Interviewer: The target is a bacterial phosphohydrolase with this sequence: MYGPRFAAALEFACTQHHGQRRKGSGSPYITHPLAVASLVGDYGGDEDQAIAALLHDVMEDCDVKRSEIADRFGAQVAEIVAACTDTTEVPKPPWRPRKEAYIEHLRTQSPHIKLVVGCDKLHNAMSILRDLGRASVGEVVWTRFSADRTAVLWYYRTVAEALAHQWDHELLDELRRSVNQLG

The starting design is a 68-residue minibinder: DRDRDRLSERQREIAEEFLELIENGADASELLKYLSHPELKALVEYLEFLADGPFPFSRRGRDRDRDR

Structure prediction before any mutation:
Amino acid sequence: MYGPRFAAALEFACTQHHGQRRKGSGSPYITHPLAVASLVGDYGGDEDQAIAALLHDVMEDCDVKRSEIADRFGAQVAEIVAACTDTTEVPKPPWRPRKEAYIEHLRTQSPHIKLVVGCDKLHNAMSILRDLGRASVGEVVWTRFSADRTAVLWYYRTVAEALAHQWDHELLDELRRSVNQLG
Amino acid sequence: DRDRDRLSERQREIAEEFLELIENGADASELLKYLSHPELKALVEYLEFLADGPFPFSRRGRDRDRDR
């Protein structure tokens, strides 16, 4: 799984995200895609899914085109990354309609795609839970979203429901547990 | 477990070198080539530990809804 193709994808992702920081910690942004790839491995994903996890934000954040991903890493990887991408429109559509459209499309995606999307959402949910438990952050974590706490909770619950449409996997059990702990 | 302790120590070293290379814009991909899954998982856990260290950082994570 973590051979030459994975290393090439990591190098590409590091280049694209170079200088990008995670808000709050200031860690290099690449640490998030790398953590998602690790979760993909935990839940039995394949090499294409691990590579897609590394690349899952390059279309949204770095103006990388789907065709470039397909040329470098194959059509399966490009399909997964495109499915992880909320929008490439500039300016972005309003938050709620954008998320509703994303969720509607997600429901009918393959389990192969859903595993990577689910690992991304699980990592995000776990990150919020960790911040809620930190005395120096706590409820301030909610100010980092353009939507309020109630809308963010709706989004995570509804994504979990969409992922569970015609698919059952141990990842979904953990995602639901994490989302329930959010509130 | 002695084998787990040695793996954790090596993963800490790899994580610190990975961060150094990333901060300098250098190619860090060869450090992670051919890692086993337990090794990658330990690396990620240590990277997250460093982010949560004595400086009170928080993770926005991949905040797709900051205008996303």

Where do they meet?

Designer: The binder's two helices and their connecting loop cover a largely nonpolar target patch that includes Tyr2, Cys14, Pro28, Ile30 and Leu34. Salt bridges form around it, and the binder's charged tail reaches toward target Lys23 and Trp95. All the structures and binding changes here are a model's predictions, not measurements.

Interviewer: Start with binder Phe18→Tyr/Gly25→Asp. What do those residues touch?

Designer: Phe18, in the first helix, rests on target Ile30 and Leu34, while loop residue Gly25 grazes target His18. The candidate is far inferior by the score, with no reliable pose. Burying a hydroxyl or adding a charge could be costly, but the effects can't be separated.

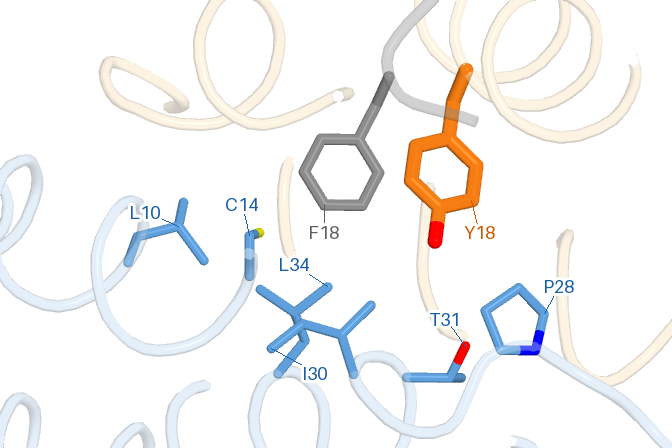
Phe18→Tyr near target Cys14, Ile30 and Leu34, with the old side chain gray, the new one orange and target residues blue. These views use one predicted model apiece and draw its polar contacts as dashes; the text counts only contacts that most of the models share.

Interviewer: And Ile14→Leu/Ala28→Val?

Designer: Neither Ile14, in the first helix, nor Ala28, in the loop, has a lasting target contact. This pair is predicted to bind better and becomes the parent, the design that later changes build on. Leu14 still makes no steady contact, but Val28 packs against target Glu11 and Cys14 and forms a backbone hydrogen bond to Glu11. The pose shifts, trading some contacts for others, including binder Leu43 on target Leu34. Valine plausibly fills spare room, though it isn't tested alone.

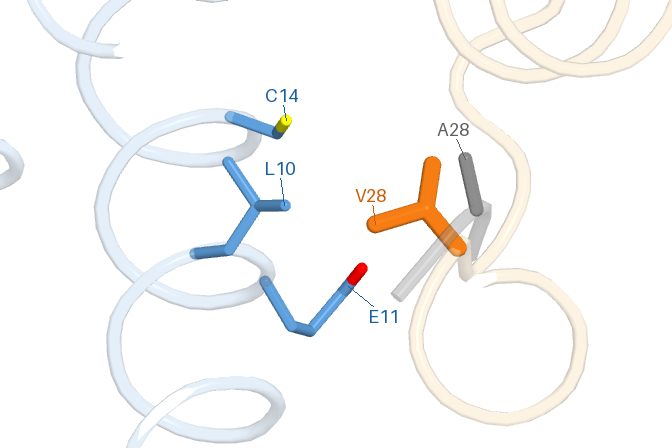
Ala28→Val beside target Leu10, Glu11 and Cys14.

Interviewer: What about Leu32→Gln/Val44→Asp?

Designer: Leu32, in the loop, touches target Leu10, and Val44, in the second helix, sits on target Leu34 and Ala35. The calculation strongly disfavors the candidate and finds no convincing pose. Both changes put polar groups against nonpolar surface, probably giving up water without gaining partners.

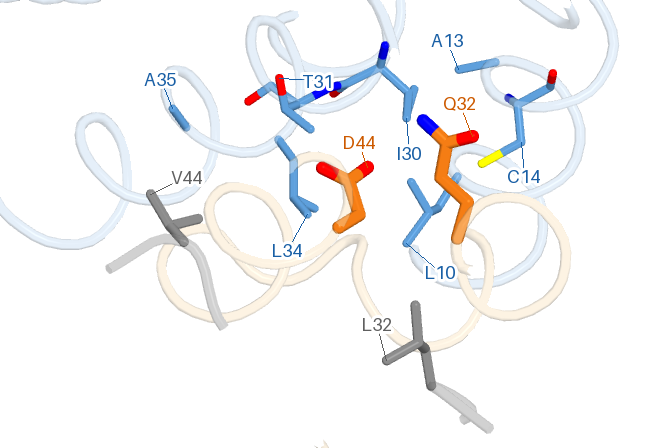
Leu32→Gln/Val44→Asp laid onto the parent's pose, near target Leu10, Leu34 and Ala35.

Interviewer: How does Leu35→Val/Leu40→Val fare?

Designer: Loop residue Leu35 makes a backbone hydrogen bond with target Tyr2, and Leu40, in the second helix, lies against target Tyr2, Leu34 and Ser38. Predicted binding is worse. Val40 keeps the same partners, while Val35 touches target Tyr2 and Phe6 but loses the hydrogen bond. The pose moves, and binder Tyr34 leaves target Pro4. Shorter, beta-branched side chains may fit less well at either position.

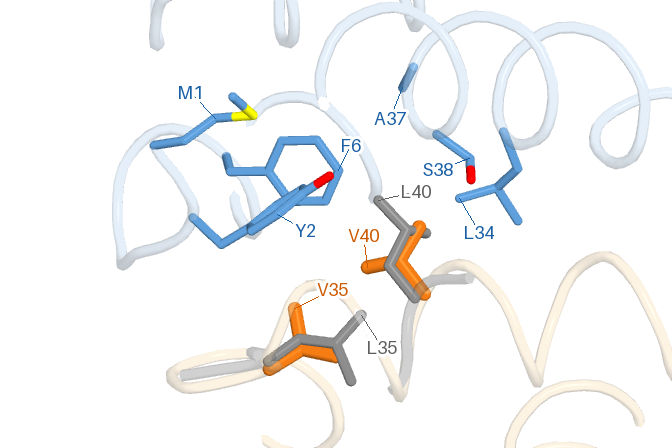
Leu35→Val/Leu40→Val near target Tyr2, Phe6, Leu34 and Ser38.

Interviewer: Take Val28→Tyr/Leu43→Lys.

Designer: Val28 contacts target Glu11 and Cys14, and Leu43, in the second helix, covers target Leu34. By the score this is greatly inferior, and its placement is uncertain. Tyrosine may be too large for valine's space, or lysine's charge may be unwelcome beside the target leucine.

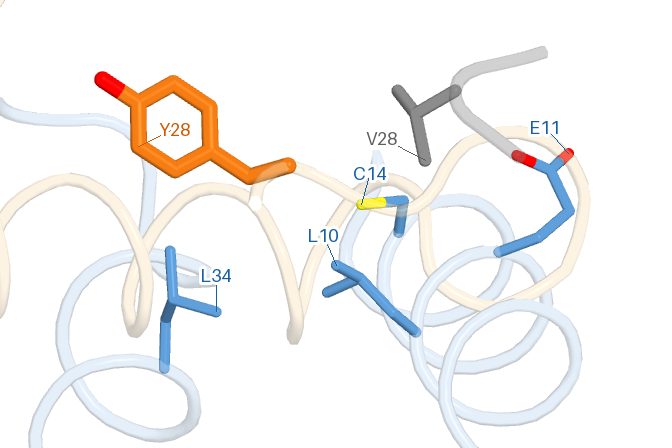
Val28→Tyr laid onto the parent's pose, near target Leu10, Glu11 and Cys14.

Interviewer: What happens with Tyr34→Thr/His37→Leu?

Designer: Tyr34, in the loop, touches target Pro4 and has a backbone hydrogen bond with target Tyr2. His37, in the second helix, hydrogen-bonds to target Tyr2 and Asp42 and packs by Ser38 and Gly41. The candidate is predicted to bind much worse, without a trustworthy pose. Leucine can't make histidine's side-chain hydrogen bonds, and threonine offers less surface than tyrosine, so either loss could matter.

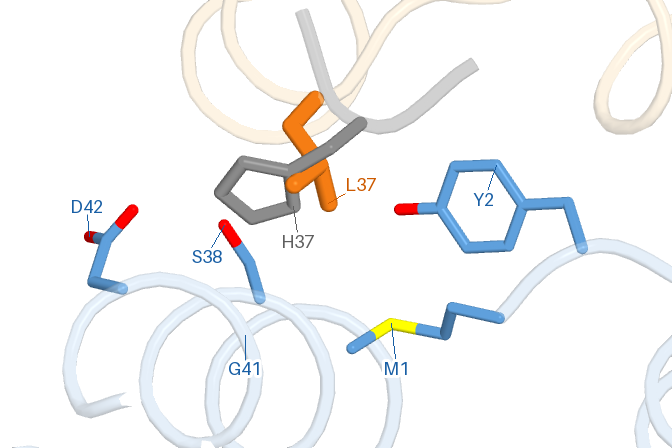
His37→Leu near target Tyr2, Ser38, Gly41 and Asp42.

Interviewer: And Phe18→Trp/Leu43→Glu?

Designer: In this parent, Phe18 meets target Cys14, Ile30 and Leu34, the last of which Leu43 also touches. The pair is heavily disfavored by the calculation, and no clear pose emerges. As with tyrosine at 18 and lysine at 43, I suspect a snug, oily site that resists bulk or charge, although each comes with a second change.

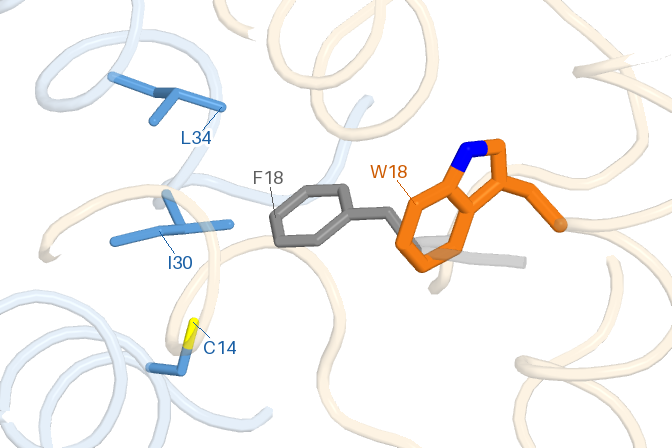
Phe18→Trp laid onto the parent's pose, near target Cys14, Ile30 and Leu34.

Interviewer: What of Ile22→Val/Gly25→Ala?

Designer: Ile22, in the first helix, rests on target Cys14 and Pro28, and Gly25 skims target His18. The score is about level, so the parent stays. In a shifted pose, Val22 touches target Pro28 and Ile30, and Ala25 packs on His18. These small nonpolar changes seem to rearrange contacts without a net gain.

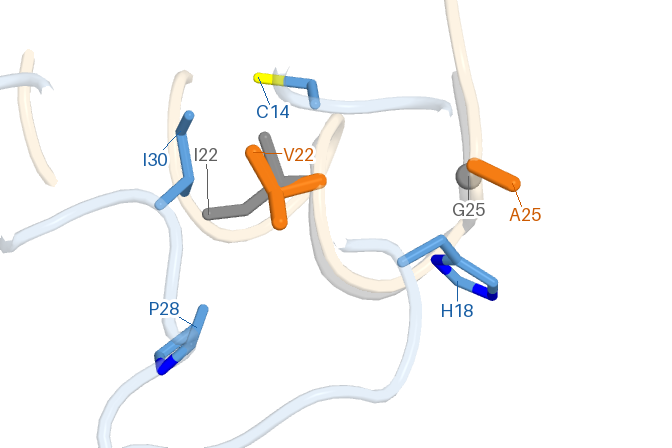
Ile22→Val/Gly25→Ala near target Cys14, His18, Pro28 and Ile30.

Interviewer: Then Ile22→Val/Lys33→Arg?

Designer: Ile22 again starts on target Cys14 and Pro28, while loop residue Lys33 lies on target Pro4. This candidate is superior by the score and takes over as parent. Val22 packs on target Pro28 and Ile30 and makes a backbone hydrogen bond to His18, and Arg33 stays on Pro4. The binder's tail gains contacts with target Gln20, Arg21 and Lys23, while binder Leu32 leaves target Leu10. The tail may contribute, but the contacts don't show which change is responsible, and Val22 brought no gain alongside Ala25.

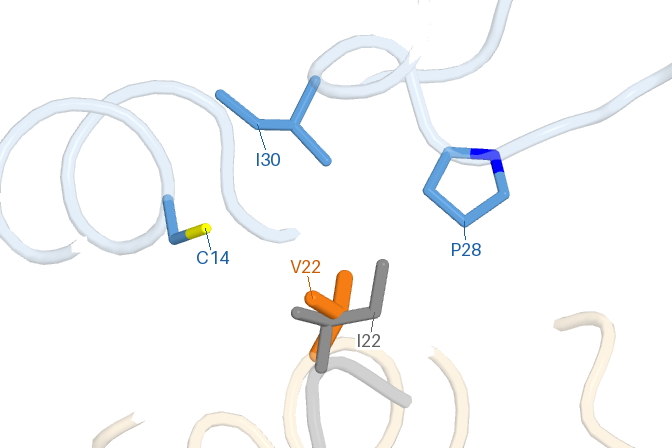
Ile22→Val near target Cys14, Pro28 and Ile30.

Interviewer: How about Phe49→Tyr/Asp65→Gln?

Designer: Phe49, in the second helix, has no consistent target partner, and Asp65, in the tail, touches target Lys23. Predicted binding is essentially unchanged. Tyr49 also stays clear of the target, and Gln65 only brushes Lys23, suggesting that this contact adds little.

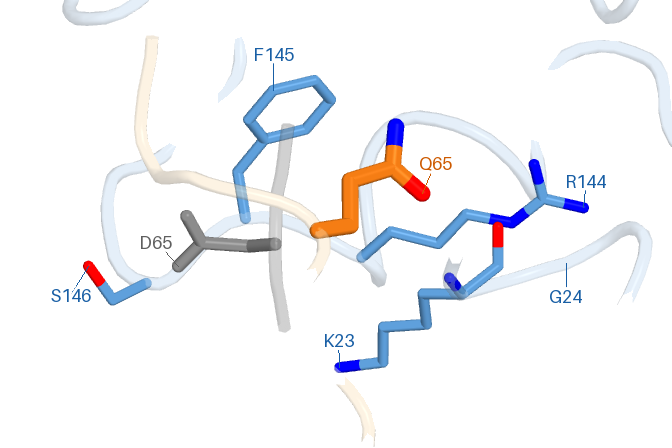
Asp65→Gln near target Lys23, Arg144 and Phe145.

Interviewer: And Gly61→Ala/Arg66→Tyr?

Designer: Both are tail residues with glancing contacts, Gly61 to target Gly19 and Arg21, and Arg66 to target Arg144 and Phe145. The calculation has no real preference. Neither replacement holds a contact, and as the pose shifts, binder Arg62 and Arg64 lose backbone hydrogen bonds to target Arg21. Those bonds therefore look dispensable.

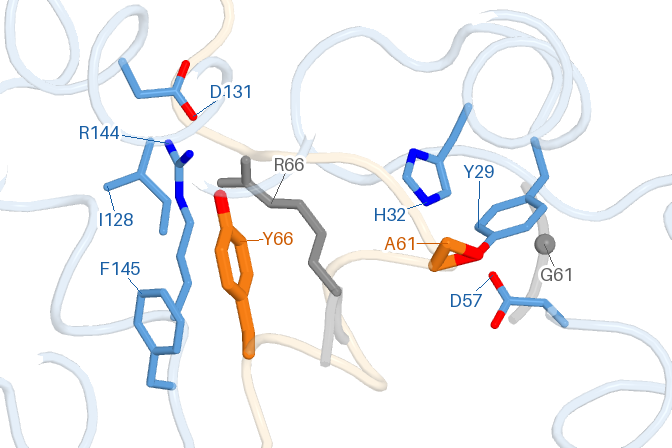
Gly61→Ala/Arg66→Tyr with the parent laid onto the new pose, near target Tyr29, Arg144 and Phe145.

Interviewer: What does Ala51→Gly/Arg68→Tyr do?

Designer: Ala51, in the second helix, lightly touches target Ser25 and Ser27. Arg68, at the tail's tip, forms a salt bridge with target Asp61 but sits near the similarly charged target Lys92. The candidate scores about the same as the parent. Gly51 keeps the light contacts, Tyr68 packs on target Asn124, and the tail again loses backbone bonds to target Arg21. Losing an attraction and a repulsion together might roughly cancel.

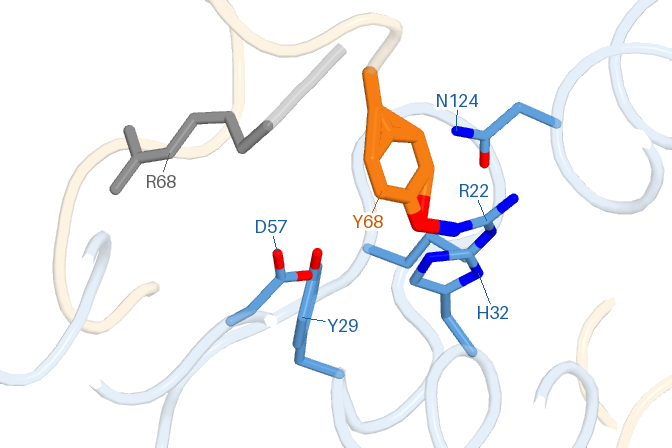
Arg68→Tyr with the parent laid onto the new pose, near target Arg22, Tyr29 and Asn124.

Interviewer: Consider Arg59→Pro/Arg66→Tyr.

Designer: Arg59, in the tail, has a backbone hydrogen bond to target Arg21, and Arg66 grazes target Arg144 and Phe145. The calculation rates this a tie. Pro59 loses the contact, while Tyr66 now packs on target Arg22, Ile128 and Phe145 and hydrogen-bonds to Asp131. Binder Arg64 also gains a salt bridge to target Asp61. The same tyrosine had no steady partner alongside Ala61, so I infer that the tail has several comparable arrangements.

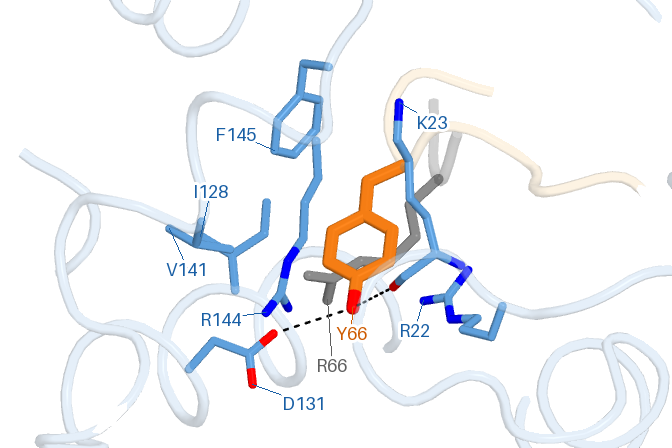
Arg66→Tyr near target Arg22, Ile128, Asp131 and Phe145.

Interviewer: What about Glu23→Thr/Leu40→Met?

Designer: Glu23, in the first helix, makes a salt bridge with target Arg21, and Leu40 sits against target Tyr2, Leu34 and Ser38. Predicted binding is far worse, and the model can't place the binder with confidence. Threonine removes the charge pairing, and flexible methionine may fit less neatly than leucine. The Val40 candidate also falls behind, but neither isolates that position.

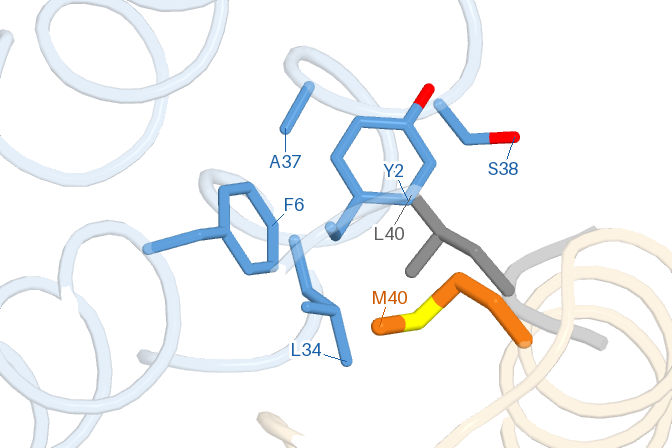
Leu40→Met laid onto the parent's pose, near target Tyr2, Leu34 and Ser38.

Interviewer: And Ser36→Leu/Val44→Phe?

Designer: Loop residue Ser36 just reaches target Met1 and Tyr2, while Val44 rests on target Leu34 and Ala35. The candidate is markedly inferior by the score and lacks a dependable pose. Phenylalanine may crowd the target helix. Together with the aspartate candidate, this suggests that 44 suits something small and nonpolar, though Leu36 could also be responsible.

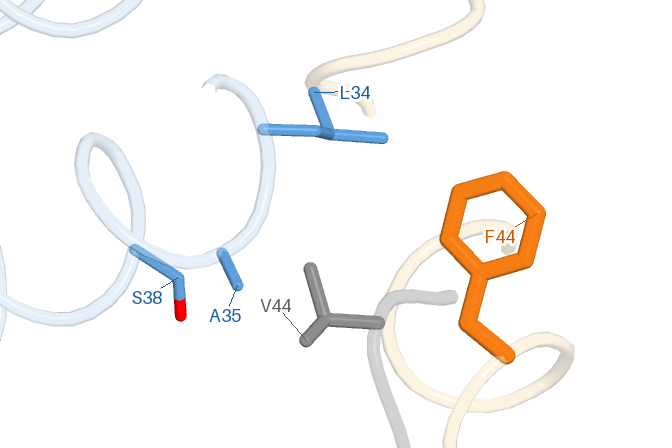
Val44→Phe laid onto the parent's pose, near target Leu34, Ala35 and Ser38.

Interviewer: How does Arg66→Asn/Arg68→Glu compare?

Designer: Arg66 skims target Arg144 and Phe145, and Arg68 pairs with target Asp61 near Lys92. Predicted binding stays much the same. Asn66 and Glu68 make only faint contacts, and binder Asp65 gains a salt bridge with target Lys23. Even a charge reversal is tolerated here, which fits a loosely held tail.

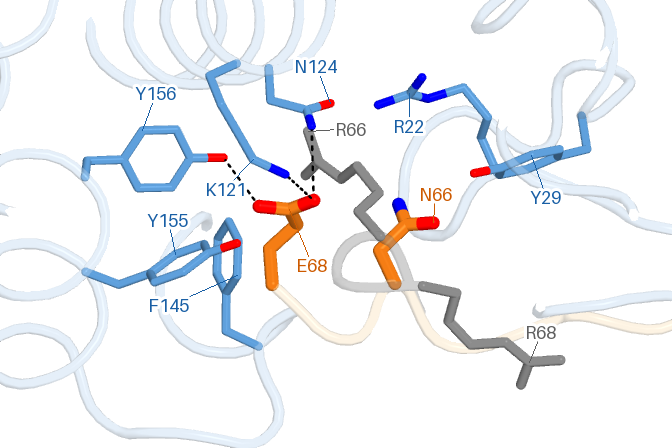
Arg66→Asn/Arg68→Glu with the parent laid onto the new pose, near target Arg22, Lys121 and Phe145.

Interviewer: Which design is best overall?

Designer: The one carrying Ile14→Leu/Ala28→Val and Ile22→Val/Lys33→Arg. It is predicted to bind better than the start, with a confidently modelled interface.

Its sequence is: DRDRDRLSERQRELAEEFLELVENGADVSELLRYLSHPELKALVEYLEFLADGPFPFSRRGRDRDRDR

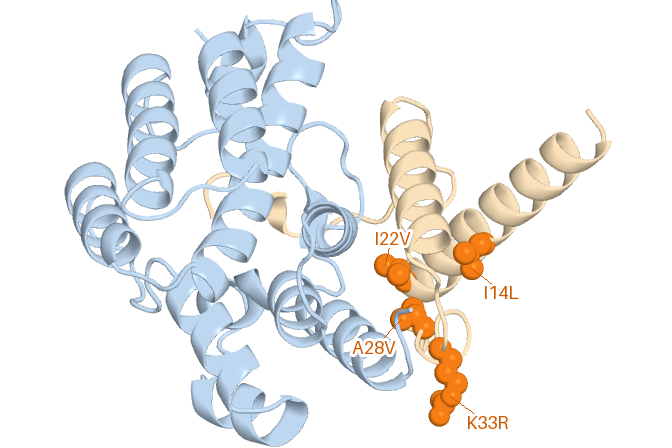
The final complex, with the target pale blue, the binder pale orange and side chains that differ from the start as orange spheres.

Interviewer: So what does this target want from a binder?

Designer: The predictions favor closely fitted nonpolar side chains over target Cys14, Pro28, Ile30 and Leu34. On the binder, that means phenylalanine at 18, leucine at 40 and 43, and valine at 28 and 44, with valine or isoleucine at 22. Around that core, they favor keeping binder His37 hydrogen-bonded to target Tyr2 and Asp42, Leu35's backbone paired with target Tyr2, and Glu23 bridged to target Arg21. Since every change comes in a pair, these preferences are inferences.

The calculation disfavors candidates that put charge, polar groups or larger rings into the core, or that remove those surrounding bonds. The tail tolerates varied side chains, but the changes tried there bring no predicted gain, even when they add contacts.